The binder covers a patch of helices and adjoining loops on a HAD-IIB family hydrolase from a Bacillota bacterium, where aromatic and aliphatic side chains lie among charged and polar ones. It is a 79-residue minibinder that meets this surface mainly with its third and fourth helices. Every structure and binding outcome described here comes from computation rather than measurement.

Target sequence: MVSILCDVDGCLVPGRGEMWDFAGLSELAERNHSREFTFALCSSRPAPFLEAVARQLLISDYCICENGALLYHPLTKEAILNPIIPQDFFKEQENIHRILEEIIGGKEIVVEVGKSYTFSVNTINPELLPEIEPVIEERLAEAPIDISKSSRSIEIVPRGINKAEGVQFWCEITNTDPDRVLAIGDTDNDLPMFSAAARSAAPANCSELVRSSVDYVSEYPMVRGVLDIYVKAKTIMD

Starting binder: MEIDLLAIARSTPEGRKKLEKYGKKFEELEKELKKENPGFFDYEEFTVKAMSIVNSDPDWQPESRKVRFGILQEILKKY

The two are predicted to dock like this:
């Protein structure tokens, strides 16, 4: 049986402020209800966000939350913390948050609400991120974290946490053979997820680097691309 | 074959009644989120909380899944 691990932003839903394709999501929910494949989410988003999406999509397996820091089951509500998170991270968590708030104070920048073990520094004005990134790196240089960036956010995670580790942890917890995993993503921050999966695919809106890296690129964007990949999953896995 | 979710949501008195009910609930949710983060509205956070409100309603029947998608689509398009 194929296990599909799918990113949310840019794959199932558009960028910020854009209307979601509820007709496409409805079709994907019907396919998940038939349970031809395992389908689960792998995202930087926190568990409450992913629970809402997963329940809407009739997903019945653990989802990878907060870039692999946490697994969360949308039906049983079980949460499993990734044991590789450094113990020092928990001691530093409040201090990291305080430092981030000091850096962003008085700016059109926020630390995303609802994250339990990671931090996302977001803004509607992405040109502000290059200004603050070096300050964050300097101020958190001694913290047990890794920092990555996208066009819209700076992601701060416990050291060792990334989507590749998240997929590996997910496979262990679910007793899934990694050779049966198909990963779906659209941006460069999904490259770790692809590296941990046997095969990878992307919707049409993916980055040029993702397009050149994955095994299959759909001609359809976002959730329509995910539906295309879903019906072709067995072929892609051959 | 594209599903017309608006037609489904509007096709019954129950669907129309729920459109009004959730329209009011989503307005309240919008106000709560704007209060928590003045000057920054997270549309995606709003959307997933709206989905949770609709999906947690115990009055839904099994065959109403498409109606729920229609209600979400109709109400959220104004935001």
């Amino acid at each position: 049986m194929v296990s599909i691990l799918c990113d949310v932003d840019g794959c199932l839903v558009p960028g910020r402020g854009e209307m979601w394709d509820f007709a496409g999501l409805s079709e994907l929910a019907e396919r998940n209800h038939s349970r031809e494949f395992t389908f689960a989410l792998c995202s930087s988003r926190p568990a409450p966000f992913l629970e809402a999406v997963a329940r809407q999509l009739l997903i019945s397996d653990y989802c990878i939350c907060e870039n692999g820091a946490l697994l969360y089951h949308p039906l049983t509500k079980e949460a499993i913390l990734n044991p590789i998170i450094p113990q020092d991270f928990f001691k530093e968590q409040e201090n990291i948050h305080r430092i981030l708030e000091e850096i962003i104070g008085g700016k059109e920048i926020v630390v995303e609400v609802g994250k339990s073990y990671t931090f996302s520094v977001n803004t509607i004005n992405p040109e502000l991120l290059p200004e603050i990134e070096p300050v964050i790196e300097e101020r958190l240089a001694e913290a047990p974290i890794d920092i990555s960036k996208s066009s819209r956010s700076i992601e701060i995670v416990p050291r060792g946490i990334n989507k590749a580790e998240g997929v590996q942890f997910w496979c262990e917890i679910t007793n899934t053979d990694p050779d049966r995993v198909l990963a779906i993503g659209d941006t460069d921050n999904d490259l770790p997820m692809f590296s941990a999966a046997a095969r990878s695919a992307a919707p049409a809106n993916c980055s040029e680097l993702v397009r050149s890296s994955v095994d299959y690129v759909s001609e359809y964007p976002m959730v329509r691309g995910v539906l295309d990949i879903y019906v072709k999953a067995k072929t892609i896995m051959d | 074959m594209e599903i017309d979710l608006l037609a489904i949501a509007r096709s019954t008195p129950e669907g129309r009644k729920k459109l009004e009910k959730y329209g009011k609930k989503f307005e309240e949710l919008e106000k709560e989120l704007k209060k928590e983060n003045p000057g920054f509205f997270d549309y995606e956070e709003f959307t997933v909380k709206a989905m949770s409100i609709v999906n947690s309603d115990p009055d839904w029947q099994p065959e109403s899944r498409k109606v729920r998608f229609g209600i979400l689509q109709e109400i959220l398009k104004k935001y």

Each mutant is made from the working design, the best one found so far, and is compared with it. All substitutions are in the binder.

The first mutant is Lys66Asp, in helix 4, where the lysine only grazes target Ser26. Predicted binding goes down relative to the starting design. The aspartate forms a hydrogen bond to Ser26, and binder Arg65 gains contact with target Ala29. The substitution also puts a negative charge near the target's Glu30, which may cost more than the hydrogen bond repays. The lysine stays.

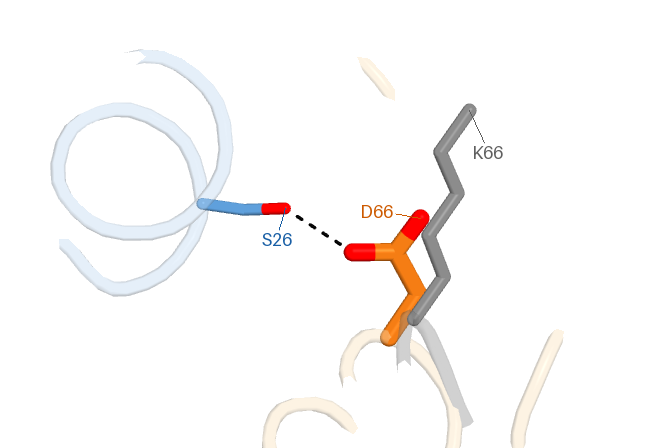
Lys66Asp beside target Ser26, with the old side chain in gray, the new one in orange and target residues in blue. Here and below, any dashes link polar atoms that lie close in one sampled model; the description keeps to bonds found in a majority of the models.

Phe69Ile changes a helix 4 residue that rests against target Phe22, Leu25, Ser26, Ala29 and Gln56. On this prediction, it would make binding much weaker. The mutant cannot be placed reliably on the target. Isoleucine is hydrophobic too, but its shorter, branched side chain probably cannot fill the space that the flat ring occupies.

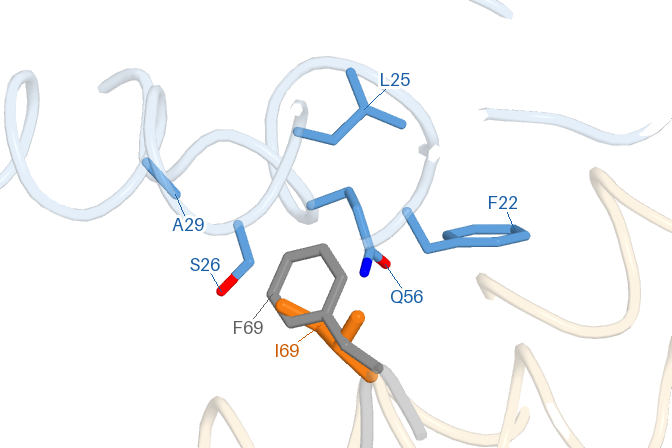
Phe69Ile among target Phe22, Leu25, Ser26, Ala29 and Gln56.

In helix 3, Met51Phe replaces a side chain lying against target Trp20, Ala52 and Gln56. The mutant's predicted binding trails far behind that of the working design, and no dependable binding mode emerges. Methionine can bend to follow an uneven surface, whereas a rigid, wider ring may not fit here.

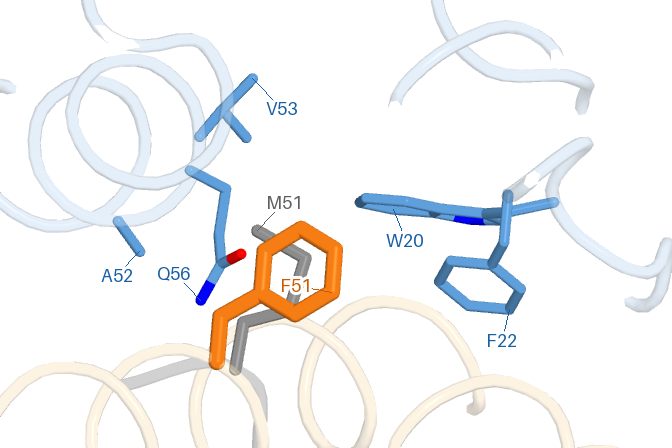
Met51Phe with target Trp20, Phe22, Ala52, Val53 and Gln56.

Gly15Asn falls in helix 2, at a position with no lasting contact with the target. The computed verdict is that it stabilizes binding, and the mutant becomes the working design. Asparagine does not reach the target either, and binder Phe40 loses its contact with target Ile124. The contacts do not explain the gain, although replacing a flexible glycine might steady the binder's fold.

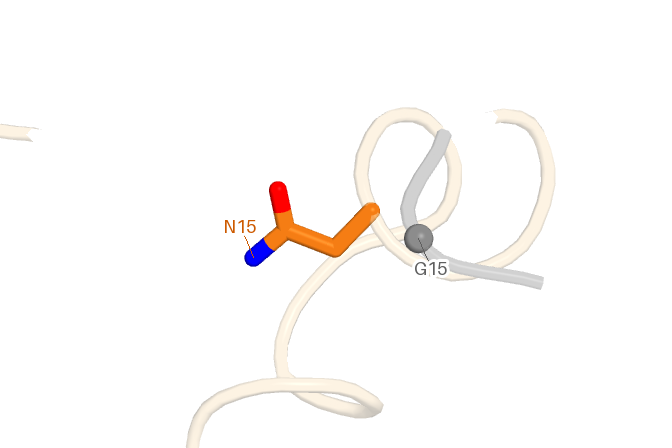
Gly15Asn, with no target residue near enough to be drawn.

Lys66Asp is next made in this new background, where the lysine lies against target Glu30. With it, the modelled complex seems much more loosely bound, and the binder's position becomes uncertain. A short acidic side chain now replaces a positive one right beside a glutamate, so charge repulsion is a likely cause.

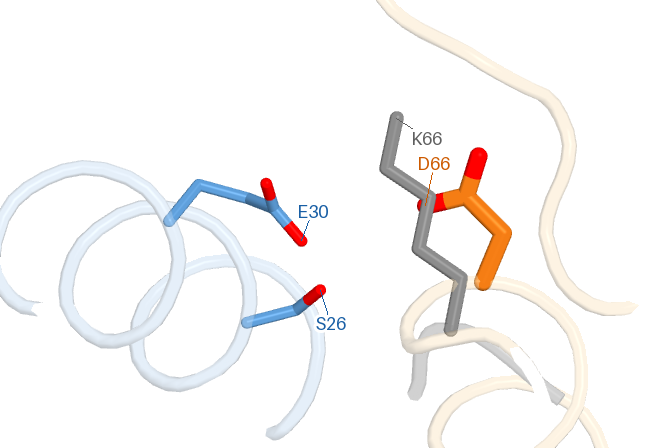
Lys66Asp near target Ser26 and Glu30, with the mutant laid onto the earlier design's pose.

Arg68Val alters a helix 4 residue that has no regular partner on the target. Predicted binding goes up, and Val68 joins Asn15 in the working design. The valine makes no steady contact itself, but the interface shifts. Binder Glu44 gains a salt bridge to target Arg45, while coming close to the like-charged Asp9 and losing its hydrogen bond to the Gly17 backbone. Binder Thr47 reaches target Phe22, and binder Arg65 and Lys66 lose contact with target His33 and Glu30, respectively. The benefit is probably indirect, perhaps a change in how the helices sit.

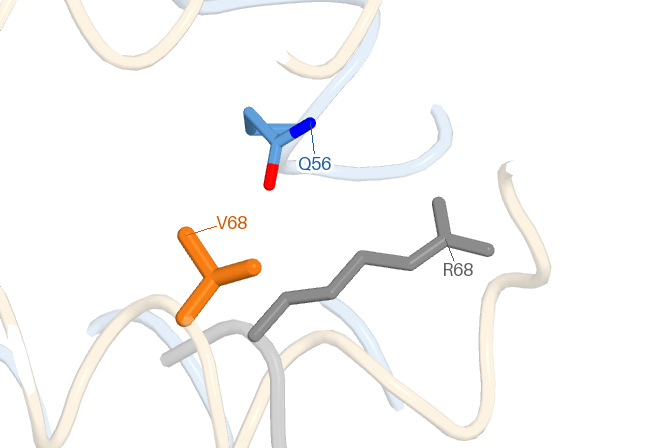
Arg68Val with target Gln56.

Leu5Ala/Gln73Ala shortens two side chains: Leu5, in helix 1, touches target Phe22 and Ala23, and Gln73, in helix 4, touches Phe22. The pair is predicted to weaken binding. Ala73 still meets Phe22 and binder Val48 gains contact with target Trp20, but Ala5 no longer holds on to the target. Losing the leucine's hydrophobic cover is a plausible cause, though neither substitution is tested alone. Both are dropped.

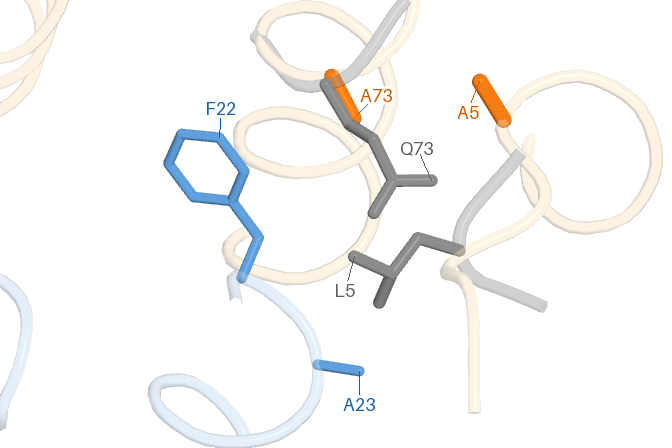
Leu5Ala/Gln73Ala beside target Phe22 and Ala23.

Arg65Lys keeps the positive charge of a helix 4 residue that leans on target Ala29. Binding by this mutant is expected to fall far short of the working design's, and the model finds no convincing placement for it. Charge alone is evidently not enough. Lysine may offer a poorer surface for packing than arginine's broad, flat end, but without a reliable structure that remains a guess.

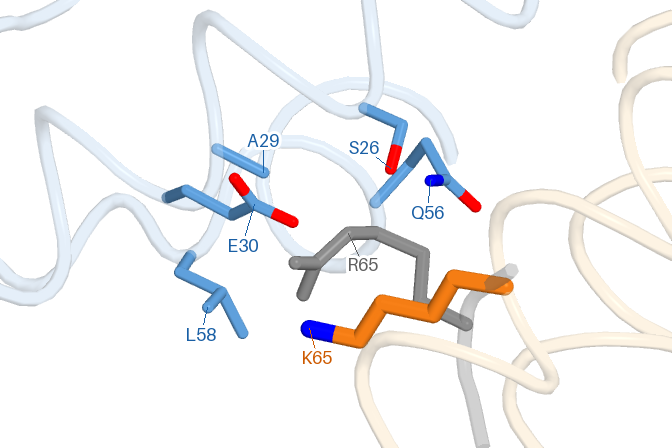
Arg65Lys among target Ser26, Ala29, Glu30, Gln56 and Leu58.

Glu44Lys/Asn55Ile changes two polar residues of helix 3. Glu44 forms salt bridges with target Arg16 and Arg45, touches Phe49 and sits near Asp9. Asn55 hydrogen-bonds to target Gln56 and the Ala52 backbone, and lies against Arg55, with which it shares a backbone hydrogen bond. The prediction marks the pair as strongly destabilizing for binding, leaving no trustworthy model of the complex. Lysine would face the positive arginines, and isoleucine cannot make side-chain hydrogen bonds, so either substitution or both could be responsible.

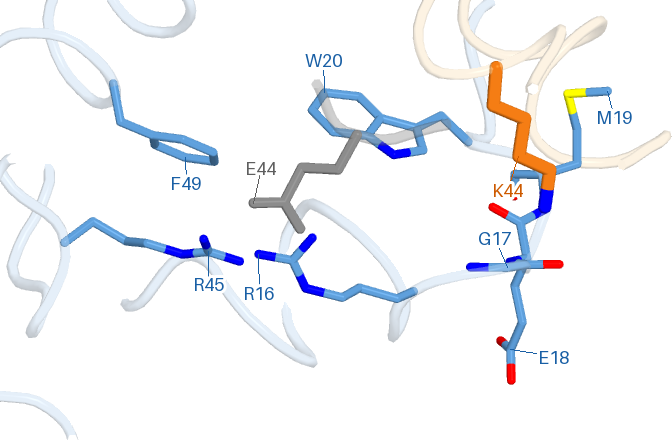
Glu44Lys, laid onto the earlier design's pose, near target Arg16, Trp20, Arg45 and Phe49.

At the binder's N-terminus, Met1Arg replaces a residue that only brushes target Glu27 and Arg224. With this substitution, the computed complex seems far looser, and the binder has no well-defined position. Repulsion from Arg224 is conceivable, but such faint contacts do not account for so large a loss.

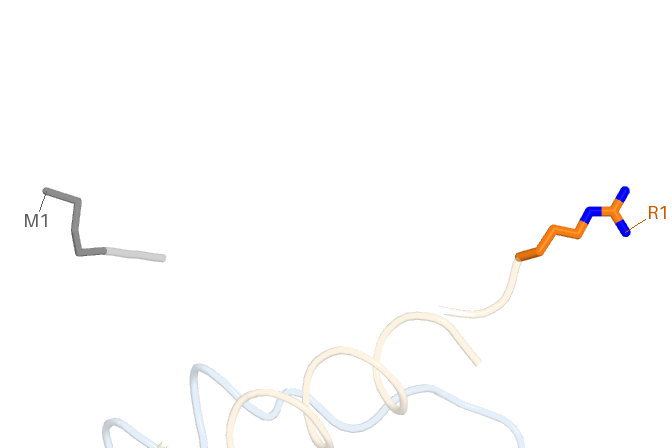
Met1Arg laid onto the earlier design's pose, with no target residue close enough to be drawn.

Phe69Tyr adds a hydroxyl to the ring that now sits against target Phe22, Leu25, Ser26 and Gln56. Predicted binding goes down. Tyrosine keeps those contacts and hydrogen-bonds to Gln56, while binder Val48 meets target Trp20 and binder Arg65 hydrogen-bonds to target Ser26. A hydroxyl must give up its water to enter an interface, and the new bond may not cover that cost. Phenylalanine is retained.

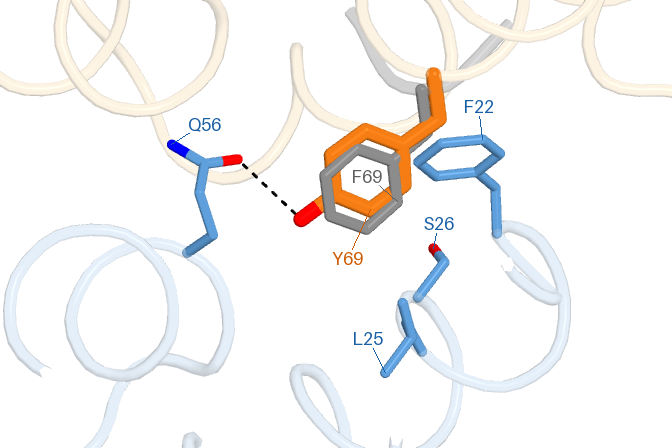
Phe69Tyr among target Phe22, Leu25, Ser26 and Gln56.

Phe69Asn puts a small amide in place of the same ring, amid the same neighbors. On this prediction, binding would be much weaker, with no settled arrangement of the two proteins. Together with the isoleucine and tyrosine mutants, this suggests that the site needs an aromatic ring to hold the binder in place.

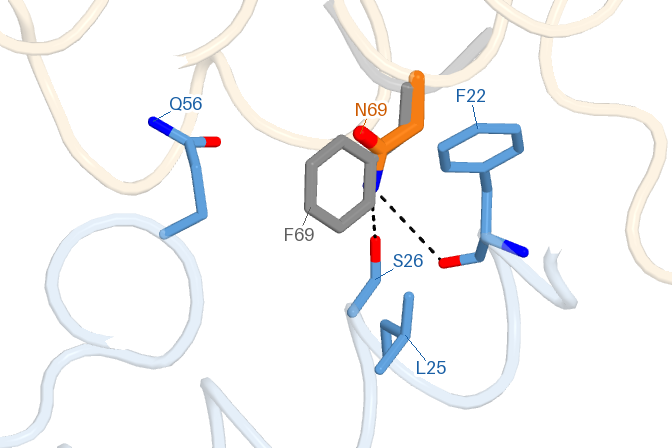
Phe69Asn with target Phe22, Leu25, Ser26 and Gln56.

Glu30Ala/Arg65Leu combines a substitution at the binder's own Glu30, which lies in helix 2 without steady target contact, with one at Arg65, which touches target Ala29. The mutant's predicted binding surpasses that of the working design, and both substitutions are carried forward. Ala30 stays clear of the target, while Leu65 nestles against Ser26, Ala29 and Gln56. Elsewhere, binder Asp42 gains packing against target Arg16, and binder Tyr43 gains contact with Met19 and a backbone-to-backbone hydrogen bond with Arg16. A compact hydrophobic side chain may suit position 65 better than either charged one, but the gain belongs to the pair.

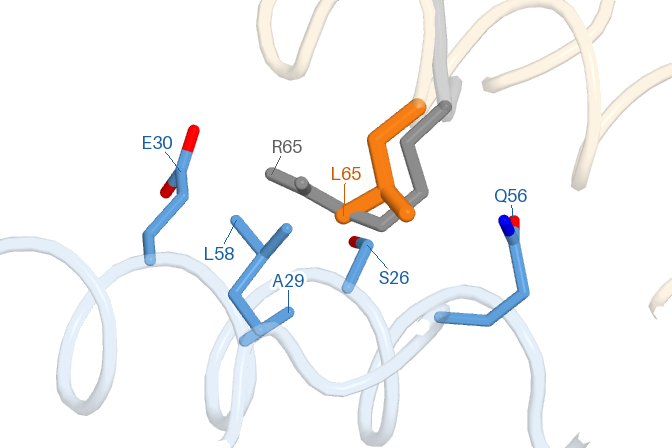
Arg65Leu among target Ser26, Ala29, Glu30, Gln56 and Leu58.

Val54Ser alters a helix 3 residue that rests on target Gln56. The computed verdict is roughly neutral for binding. Serine only skims Gln56, which suggests that the valine's contact contributes little. The working design is unchanged.

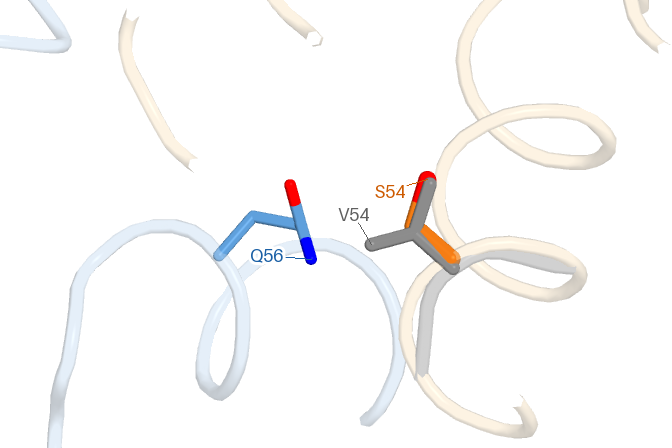
Val54Ser beside target Gln56.

Phe40Tyr/Phe69Tyr adds hydroxyls to loop residue Phe40, which lies against target Arg16 and Gly17, and to Phe69, still against Phe22, Leu25, Ser26 and Gln56. The modelled complex seems about as tightly bound as before. Tyr40 makes only light contact with Arg16 and Gly17. Tyr69 keeps its neighbors and hydrogen-bonds to the Gln56 backbone, and binder Leu65 reaches target Leu58. Tyrosine at position 69 appears tolerable here, though the effects of the background and of Tyr40 cannot be separated. Neither substitution is kept.

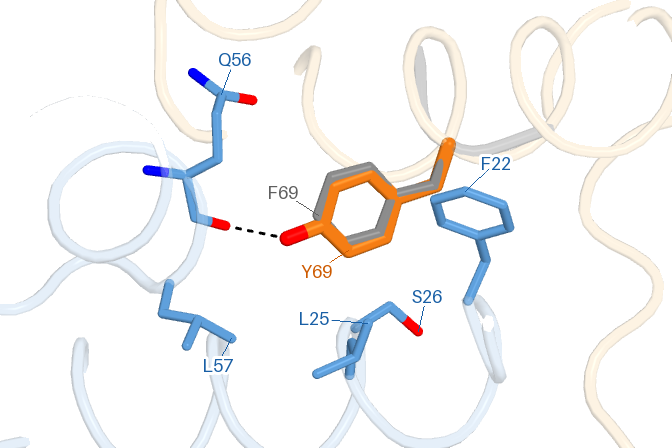
Phe69Tyr with target Phe22, Leu25, Ser26, Gln56 and Leu57.

Lys66Tyr replaces a lysine that now touches target Ser26 and forms a salt bridge with target Glu30. Predicted binding drops sharply. The binder adopts a different pose, with the tyrosine against target Pro48 and Phe49 and hydrogen-bonded to the Phe49 backbone. Like aspartate, tyrosine cannot supply the positive charge that probably helps position helix 4.

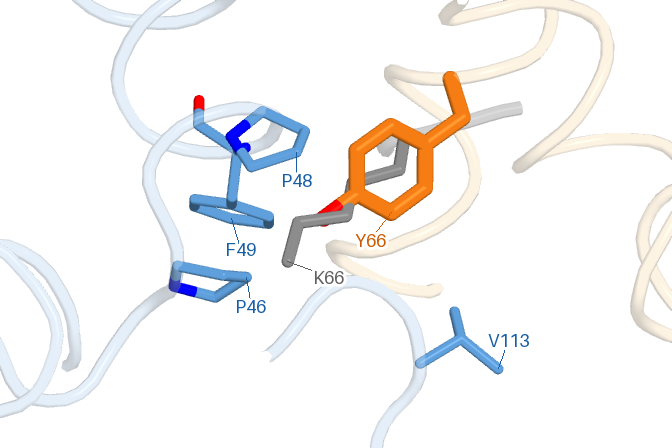
Lys66Tyr near target Pro46, Pro48, Phe49 and Val113, with the old binder laid onto the new pose.

The best design overall carries Gly15Asn/Glu30Ala/Arg65Leu/Arg68Val. It is predicted to bind far better than the starting design, and its interface is modelled with confidence.

Final binder: MEIDLLAIARSTPENRKKLEKYGKKFEELAKELKKENPGFFDYEEFTVKAMSIVNSDPDWQPESLKVVFGILQEILKKY

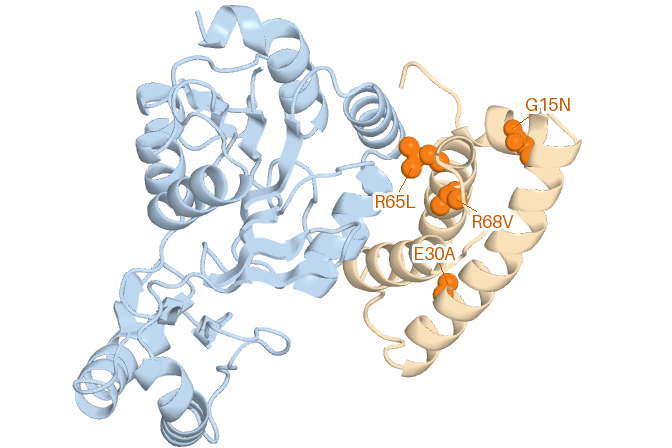
The whole final complex, with the target in pale blue, the binder in pale orange and the side chains that differ from the start as orange spheres.

For this target, the predictions favor a hydrophobic center with well-matched polar groups around it. Binder position 69 needs an aromatic ring, preferably phenylalanine, against target Phe22 and Leu25, and position 51 prefers methionine to phenylalanine beside target Trp20. Lysine at 66 complements target Glu30. Results from paired substitutions support, less directly, leucine at 5 over target Phe22 and Ala23, leucine at 65 against Ala29, glutamate at 44 facing Arg16 and Arg45, and asparagine at 55 bonding to Gln56. Positions without steady target contact matter too, with Asn15 and Val68 both favored, while position 54 accepts serine.

The predictions argue against non-aromatic residues at 69, a bulky ring at 51, aspartate or tyrosine at 66, lysine at 65 and arginine at 1. They also warn against trading a good fit or a complementary charge for an extra hydrogen bond.